The target is a bacterial Tox-HNH-HHH domain-containing protein.

Target sequence: MGNRFYDKEYKGRDIEFKSDNFSNGPRSKESLDRMNRQIDKDALGKEAGTANPHWHFEHDPTKADEMKPILDKLKENNIPWTWGKDAPSF

Starting nanobody, numbered sequentially along the chain: QVQLQESGGGLVQAGGSLRLSCAASGSISSDDIMGWYRQAPGKEREFVAAITYNDLTEYADSVKGRFTISRDNAKNTVYLQMNSLKPEDTAVYYCAVRLLSDGGKKYWGQGTQVTVSS

Backbone model:
């Protein structure tokens, strides 16, 4: 389950928490399209200075080939990402 | 590589309107964000508005309701319609694009002067 989460109490970061389990087969086109649209919104907020986005995946997204374009888009928009079962450390 | 050329700046009375245009030449993709920034004398360049390929928009609070950004993807051109102009809108307005194909590097036009007289 992918969620857009903003936690400004927690050090001014807007965390996108992604619970996708990549071992359940490839992400659907609809799911990937939704992620792309979310990145566009996060990138606009970053350009406007109204958001400080960070994507956190519960599971390692580098294990899913279909996620590479998503991770590349995050990098190219200077949106940091992490993965792990624990919340990211800031 | 991309080159940006702004036009449409000038002198206008307070309460008036101007429409800025920015034509992009070179490779622009559907992932690139185009936008407008401005810089008044002695101040840092500030965000004004940005738009995605599919018309998702964001505005600085100071211009919401008065300025409208739009784009014509067939012409690789972005526009800024500026209504109800105020003297504090006086600045050099810059077009910008963030190219994902170049590591997210932001490219700038040369700027166009907008002067709003009271």
């Amino acid at each position: 389950m992918g969620n857009r989460f903003y936690d400004k109490e927690y050090k001014g970061r807007d965390i996108e928490f992604k619970s996708d389990n990549f071992s359940n087969g490839p992400r659907s086109k609809e799911s990937l399209d939704r992620m792309n649209r979310q990145i566009d919104k996060d990138a606009l907020g970053k350009e406007a200075g109204t958001a400080n986005p960070h994507w956190h995946f519960e599971h390692d997204p580098t294990k899913a080939d279909e996620m590479k374009p998503i991770l590349d888009k995050l990098k190219e928009n200077n949106i940091p990402w992490t993965w792990g079962k624990d919340a990211p450390s800031f | 590589q991309v080159q940006l050329q702004e036009s449409g700046g000038g002198l206008v009375q307070a309460g008036g309107s101007l429409r800025l245009s920015c034509a992009a030449s070179g490779s622009i993709s559907s992932d690139d964000i185009m936008g407008w920034y401005r810089q008044a004398p002695g101040k840092e360049r500030e965000f004004v508005a940005a738009i995605t390929y599919n018309d998702l928009t964001e505005y600085a609070d100071s211009v919401k309701g008065r300025f409208t950004i739009s784009r014509d993807n067939a012409k690789n051109t972005v526009y800024l319609q500026m209504n109800s102009l105020k003297p504090e809108d006086t600045a050099v307005y810059y077009c910008a694009v963030r190219l994902l194909s170049d590591g997210g590097k932001k490219y700038w036009g040369q700027g166009t002067q907008v002067t709003v007289s009271s």

All structures and binding effects described here were computed, and none is an experimental finding.

## Variant 1: positions 31, 56 and 100

The nanobody received glutamine in place of Asp31 (CDR1), isoleucine in place of Leu56 (CDR2) and methionine in place of Leu100 (CDR3). The starting design had no reliable placement on the target, so the old residues had no assignable contacts.

This variant ranked lower. It could not be placed with confidence either, leaving no contacts to explain the drop, and the starting design remained the parent sequence.

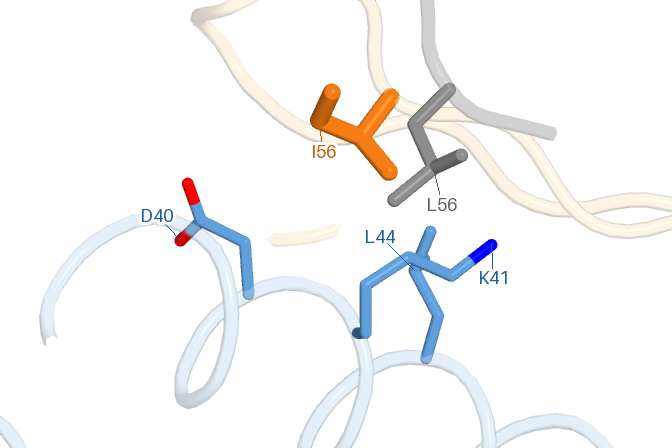
Isoleucine (new side chain, orange) in place of Leu56 (old side chain, gray), with target Asp40, Lys41 and Leu44 (blue). Only one of the repeated predictions is pictured each time, with dashes for its possible hydrogen bonds; the text counts only contacts that most of the models share.

## Variant 2: positions 51, 56 and 104

CDR2 took leucine in place of Ile51 and valine in place of Leu56, and CDR3 took proline in place of Gly104. None of the old residues had a known partner.

Predicted binding was improved, and this became the parent sequence. A credible complex emerged, with Pro104 against target Glu76, while Leu51 and Val56 made no lasting contact. Proline restricts the backbone and may have steadied CDR3, though its contribution cannot be separated from the others.

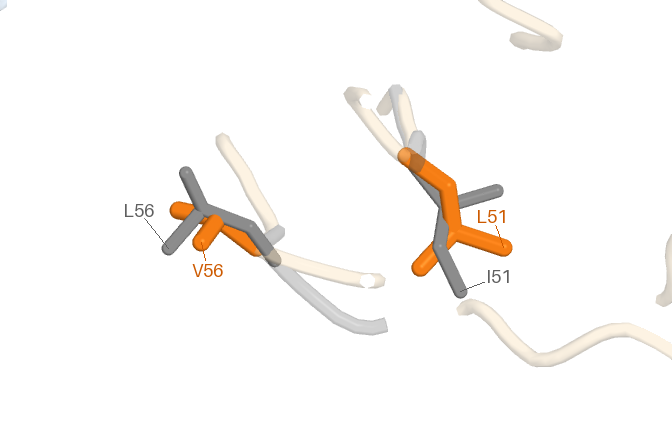
Valine in place of Leu56 and leucine in place of Ile51, overlaid, with no target residue near enough to draw.

## Variant 3: positions 50, 53 and 100

This variant carried valine in place of Ala50, methionine in place of Tyr53 and tyrosine in place of Leu100. In CDR2, Ala50 had rested on target Leu44, and Tyr53 on target Arg37 and Lys41. Leu100 had lain against target Asn36 and Arg37, its backbone hydrogen-bonded to target Lys73.

It scored far below the parent sequence and lost its defined position. Larger side chains at 50 and 100 may have crowded the target's helices.

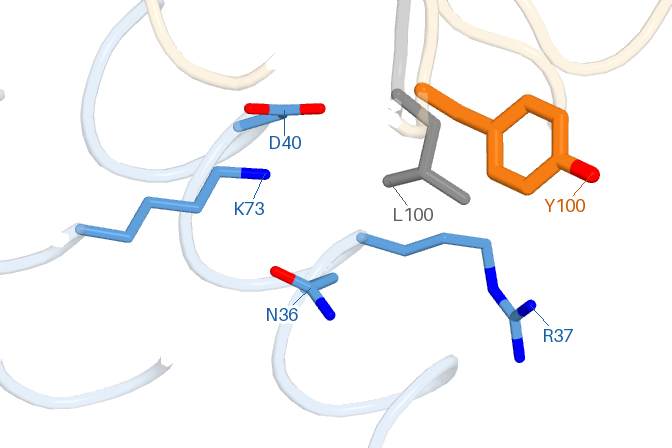
Tyrosine in place of Leu100, overlaid near target Asn36, Arg37, Asp40 and Lys73.

## Variant 4: positions 54 and 100

The mutations were leucine in place of Asn54, a CDR2 residue with no steady partner, and proline in place of Leu100, which touched target Asn36, Arg37 and Lys73.

Predicted affinity was much lower, and no dependable complex formed. Proline has a short reach and constrains the backbone, so it may not have fitted the way this parent sequence met the target.

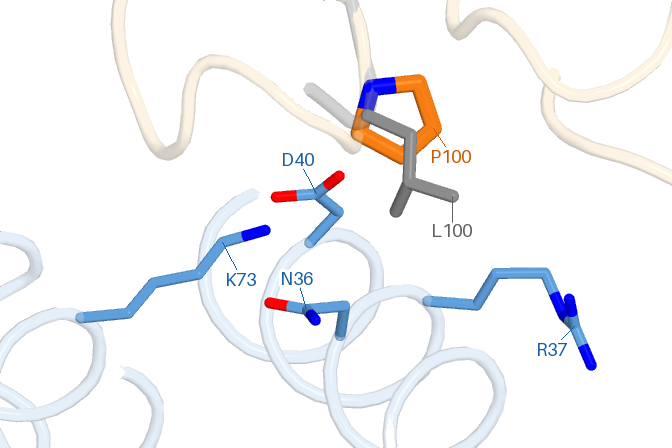
Proline in place of Leu100, overlaid near target Asn36, Arg37, Asp40 and Lys73.

## Variant 5: positions 33 and 106

Valine went in place of Ile33, which packed from CDR1 against target Asp40 and Leu44. Proline went in place of Lys106, which formed a salt bridge from CDR3 to target Glu47.

The variant ranked far lower, with its placement uncertain. Valine offers less nonpolar surface than isoleucine and proline cannot pair with a carboxylate, so either change could have been costly.

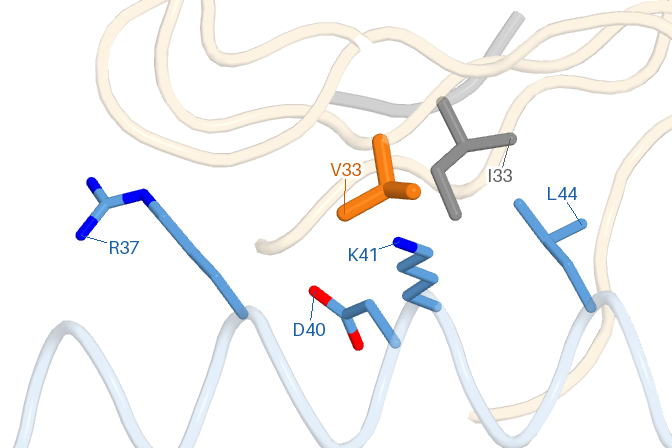
Valine in place of Ile33, with target Arg37, Asp40, Lys41 and Leu44.

## Variant 6: positions 33, 53 and 103

Here the nanobody had tyrosine in place of Ile33, aspartate in place of Tyr53 and glutamine in place of Gly103. Ile33 had contacted target Asp40 and Leu44, Tyr53 had covered target Arg37 and Lys41, and Gly103 in CDR3 had only grazed target Asp40 and Lys73.

Predicted binding was reduced, and the new contacts could not be assigned. An aromatic ring may have been too bulky at 33, although the other mutations could equally be responsible.

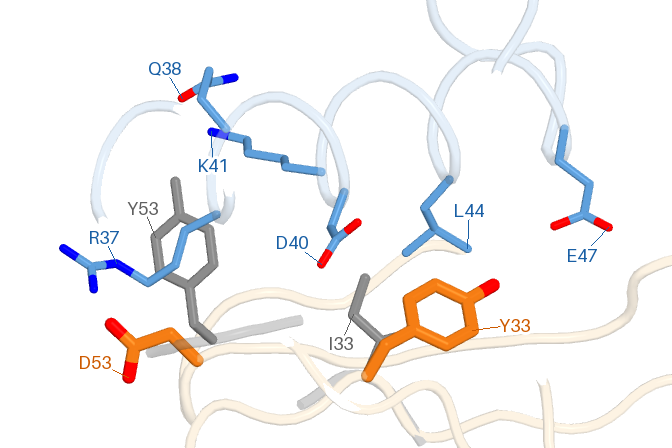
Tyrosine in place of Ile33 and aspartate in place of Tyr53, overlaid near target Arg37, Asp40, Lys41 and Leu44.

## Variant 7: positions 53, 98 and 100

This set comprised alanine in place of Tyr53, asparagine in place of Arg98 and tyrosine in place of Leu100. Tyr53 and Leu100 had both leaned on target Arg37. Arg98, in CDR3, had formed a salt bridge with target Asp40 and a hydrogen bond to target Asn77.

The result scored far below the parent sequence and had no trustworthy orientation. Short, neutral asparagine cannot reproduce arginine's charge pairing, which is one plausible cause.

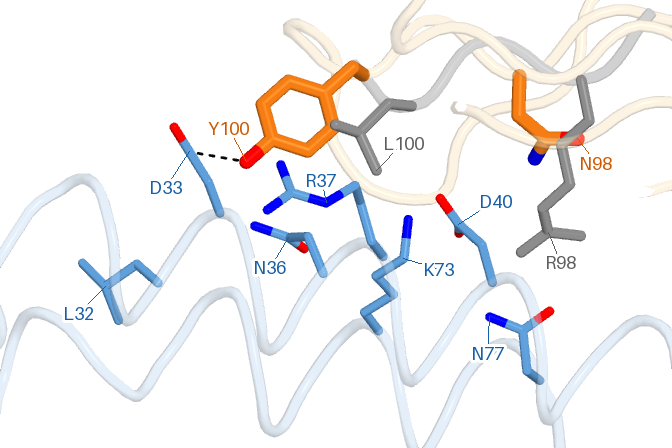
Tyrosine in place of Leu100 and asparagine in place of Arg98, with target Asn36, Arg37, Asp40, Lys73 and Asn77.

## Variant 8: positions 58, 59 and 104

The variant had leucine in place of Glu58, aspartate in place of Tyr59 and valine in place of Pro104. In CDR2, Glu58 had packed against target Leu44 and hydrogen-bonded to Thr50 in a target loop, while Tyr59 had brushed target Ala48. Pro104 had touched target Glu76.

Predicted affinity was far lower, and the complex became poorly defined. Leucine's side chain cannot hydrogen-bond, so losing the link to target Thr50 may have contributed.

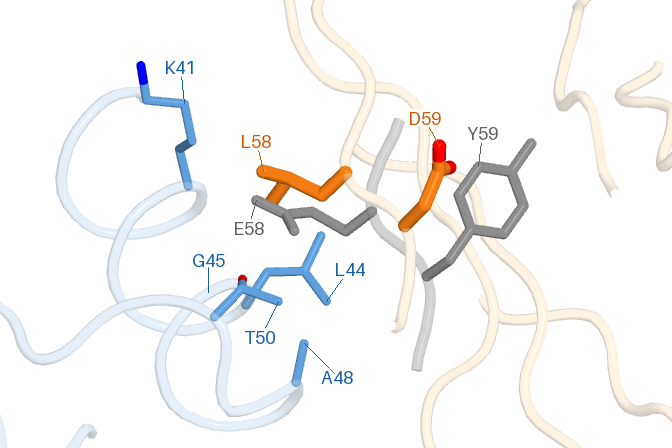
Leucine in place of Glu58 and aspartate in place of Tyr59, with target Leu44, Ala48 and Thr50.

## Variant 9: positions 31, 33 and 58

Asparagine was put in place of Asp31, leucine in place of Ile33 and lysine in place of Glu58. Asp31 had made a salt bridge with target Arg37. Ile33 and Glu58 had both met target Leu44, also reaching target Asp40 and Thr50, respectively.

This combination ranked much lower and could not be positioned reliably. Reversing the charge at 58, near target Lys41, may have introduced repulsion, but the mutation was not tested alone.

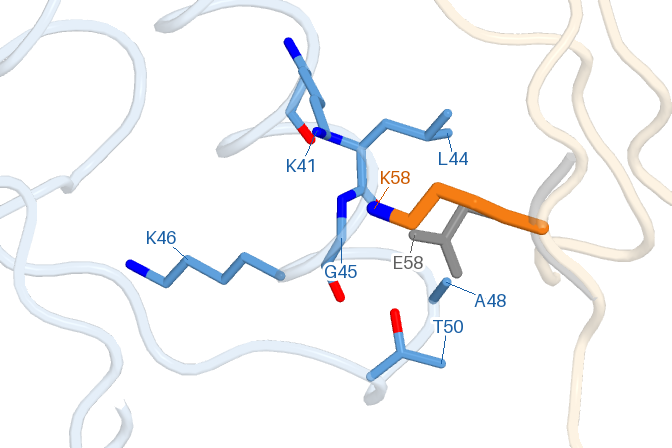
Lysine in place of Glu58, overlaid near target Lys41, Leu44, Ala48 and Thr50.

## Variant 10: positions 53, 100 and 104

The mutations were arginine in place of Tyr53, proline in place of Leu100 and glycine in place of Pro104. Tyr53 had lain on target Arg37 and Lys41, Leu100 on target Asn36 and Arg37, and Pro104 on target Glu76.

It scored below the parent sequence, again without a settled placement. Arginine at 53 would have faced positively charged target residues, a possible source of repulsion.

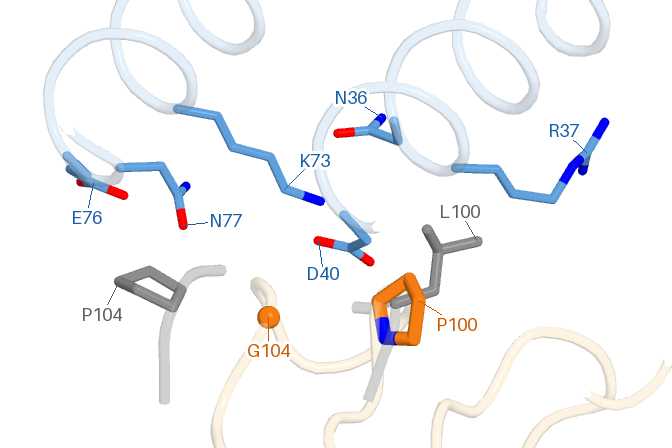
Proline in place of Leu100 and glycine in place of Pro104, overlaid near target Asn36, Arg37, Lys73 and Glu76.

## Variant 11: positions 31, 54 and 100

This variant combined asparagine in place of Asp31, leucine in place of Asn54 and proline in place of Leu100. Asp31 had paired with target Arg37, Asn54 had lacked a steady partner, and Leu100 had contacted target Asn36, Arg37 and Lys73.

Predicted affinity was higher, making this the new parent sequence. The nanobody shifted: Leu54 settled against target Asn36, Arg37 and Asp40, Pro100 met target Glu76, and Asn31 held no stable contact. Nanobody Thr52 gained a hydrogen bond to target Asp40, against which Val56 also packed. Nanobody Ile33 left target Asp40, and Phe47 and Ala50 left target Leu44.

Only Asn31 distinguished this from variant 4, so it was decisive in that combination, though it had not been enough in variant 9. Removing the salt bridge may have freed the nanobody to adopt a position that suited Leu54 and Pro100.

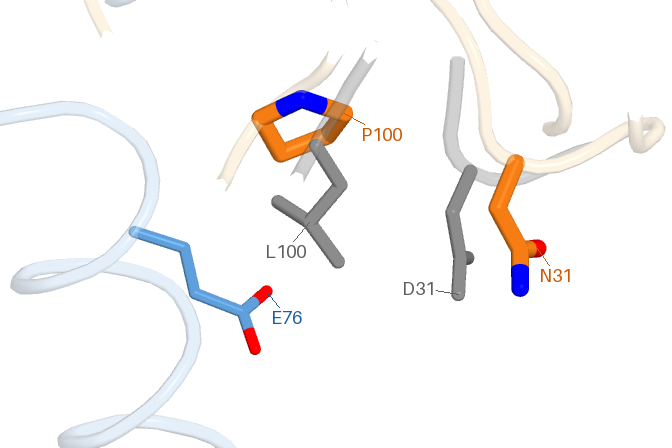
Proline in place of Leu100 and asparagine in place of Asp31, overlaid, with target Glu76.

## Variant 12: positions 52, 53 and 57

CDR2 received asparagine in place of Thr52, arginine in place of Tyr53 and isoleucine in place of Thr57. Thr52 had hydrogen-bonded to target Asp40 and packed against target Leu44. Tyr53 no longer had a steady partner, and Thr57 only skimmed target Leu44.

Predicted binding was greatly reduced, and no convincing complex remained. Threonine offers a hydroxyl for the carboxylate and a methyl for the leucine, a pairing that asparagine may have failed to match.

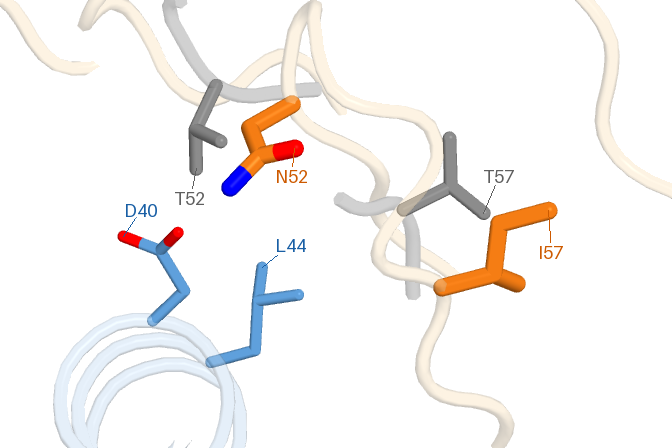
Asparagine in place of Thr52 and isoleucine in place of Thr57, with target Asp40 and Leu44.

## Variant 13: positions 55 and 104

The nanobody took glycine in place of Asp55 in CDR2 and glycine in place of Pro104 in CDR3. Neither old residue consistently touched the target in this parent sequence.

The variant ranked higher and was carried forward. Neither glycine made a lasting contact. Nanobody Arg98 gained packing against target Glu47 but lost its hydrogen bond to target Asn77, and Leu54 left target Arg37. The benefit was probably indirect, perhaps from more flexible loops.

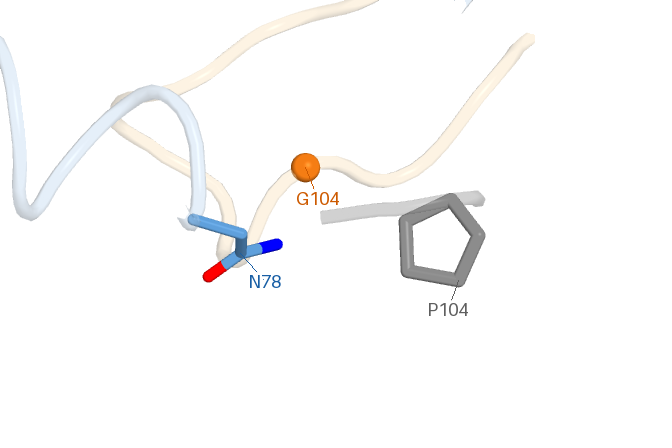
Glycine in place of Pro104, overlaid, with target Asn78.

## Variant 14: positions 51, 53 and 98

The mutations were isoleucine in place of Leu51, glycine in place of Tyr53 and lysine in place of Arg98. Leu51 had lightly touched target Leu44, Tyr53 had no steady contact, and Arg98 had packed against target Glu47 and formed a salt bridge with it.

It scored above the parent sequence and replaced it. Lys98 kept both interactions with target Glu47, Ile51 still grazed target Leu44, and Gly53 stayed clear. Nanobody Asn31 lost a hydrogen bond to target Glu76, and Val56 left target Leu44. These contacts do not explain the gain.

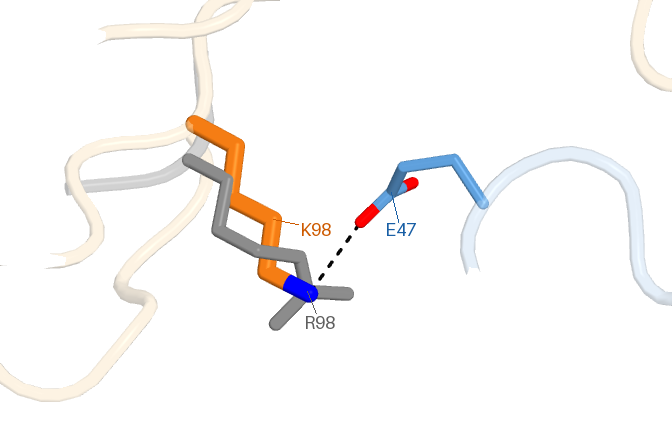
Lysine in place of Arg98, with target Glu47.

## Variant 15: positions 56, 100 and 101

This variant had isoleucine in place of Val56, histidine in place of Pro100 and arginine in place of Ser101. Val56 had nestled against target Arg37, Asp40 and Lys41. Pro100 had rested on target Glu76 and Asn77, and neighboring Ser101 had brushed target Glu76.

Predicted affinity was much lower. Ile56 traded target Arg37 for Leu44, His100 kept only target Glu76, and Arg101 found no steady partner. Leu54 regained target Arg37, but Lys98 stopped packing against target Glu47. Target Lys41 lost both its hydrogen bond to the nanobody's Thr57 backbone and its salt bridge with Glu58. The larger side chains may have displaced the loops enough to break these links.

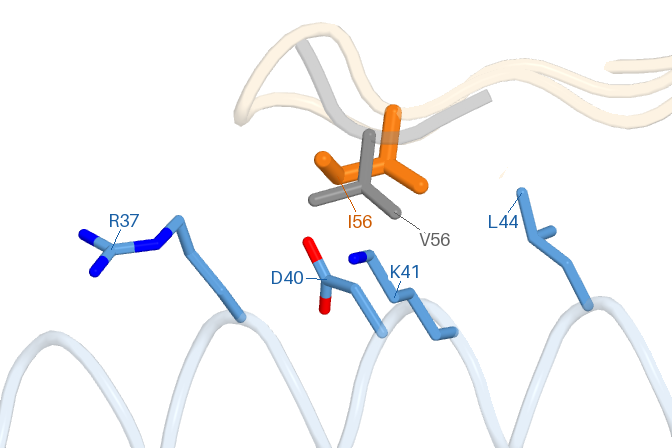
Isoleucine in place of Val56, with target Arg37, Asp40, Lys41 and Leu44.

## Variant 16: positions 33, 52 and 58

Tyrosine went in place of Ile33, glutamine in place of Thr52 and aspartate in place of Glu58. All the old residues had packed against target Leu44. Thr52 had also hydrogen-bonded to target Asp40, and Glu58 had formed a salt bridge with target Lys41.

The variant ranked far lower and lacked a reliable placement. Reshaping so much of the surface around target Leu44 probably spoiled the fit, and the shorter aspartate may not have reached target Lys41.

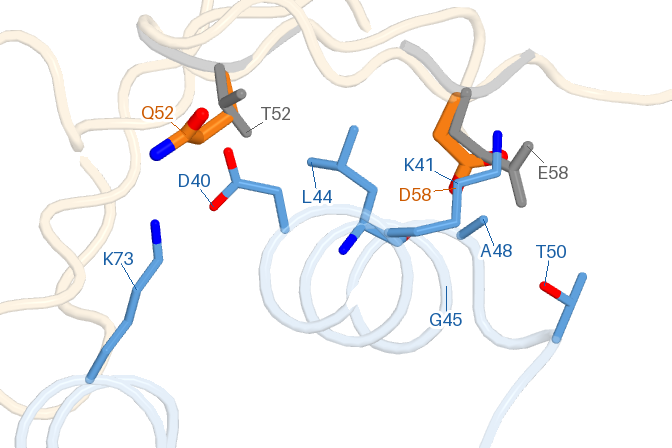
Aspartate in place of Glu58 and glutamine in place of Thr52, overlaid near target Asp40, Lys41 and Leu44.

## What the target favors

Variant 14 was the best design overall and ranked far above the start, with a moderately confident predicted interface.

Final sequence: QVQLQESGGGLVQAGGSLRLSCAASGSISSNDIMGWYRQAPGKEREFVAAITGLGVTEYADSVKGRFTISRDNAKNTVYLQMNSLKPEDTAVYYCAVKLPSDGGKKYWGQGTQVTVSS

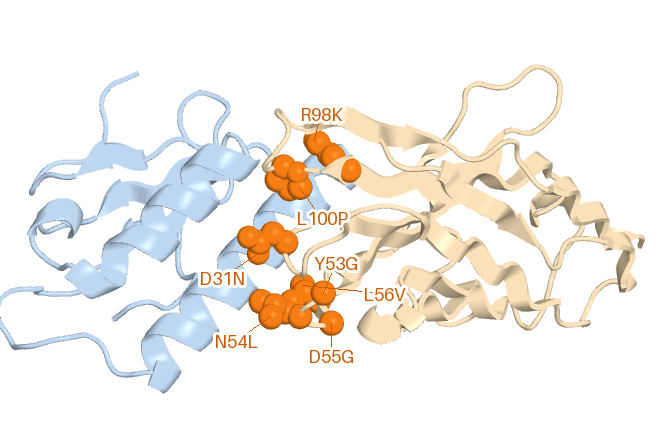
The final complex, with the target pale blue, the nanobody pale orange and side chains that differ from the start as orange spheres.

The predictions favor a binder that covers the target's helical surface from Asn36 to Ala48. Target Leu44 is best met by the nanobody's Ile33, Thr52 and Glu58, with the Thr52 hydroxyl bonded to target Asp40. Aliphatic side chains suit the adjacent surface, with Leu54 on target Asn36 and compact Val56 on target Arg37, Asp40 and Lys41.

Complementary charges flank this packing. Target Lys41 takes an acidic partner, Glu58, along with the Thr57 backbone. Target Glu47 takes positive partners, Lys98 and Lys106, plus a hydrogen bond from framework Tyr37, while framework Phe47 covers target Glu47 and Ala48. Farther along the target, Glu76 and Asn77 accommodate the nanobody's Pro100, and Lys73 hydrogen-bonds to its neutral Asn31. Glycine is tolerated at nanobody positions 53, 55 and 104, which make no steady contact.

The predictions argue against replacing Ile33, Thr52 or Glu58, removing the positive charge at 98 or 106, and adding bulk at 56 or 100. These cautions are inferences from grouped mutations, some tested before the nanobody shifted, and the same mutation could fare differently with different companions.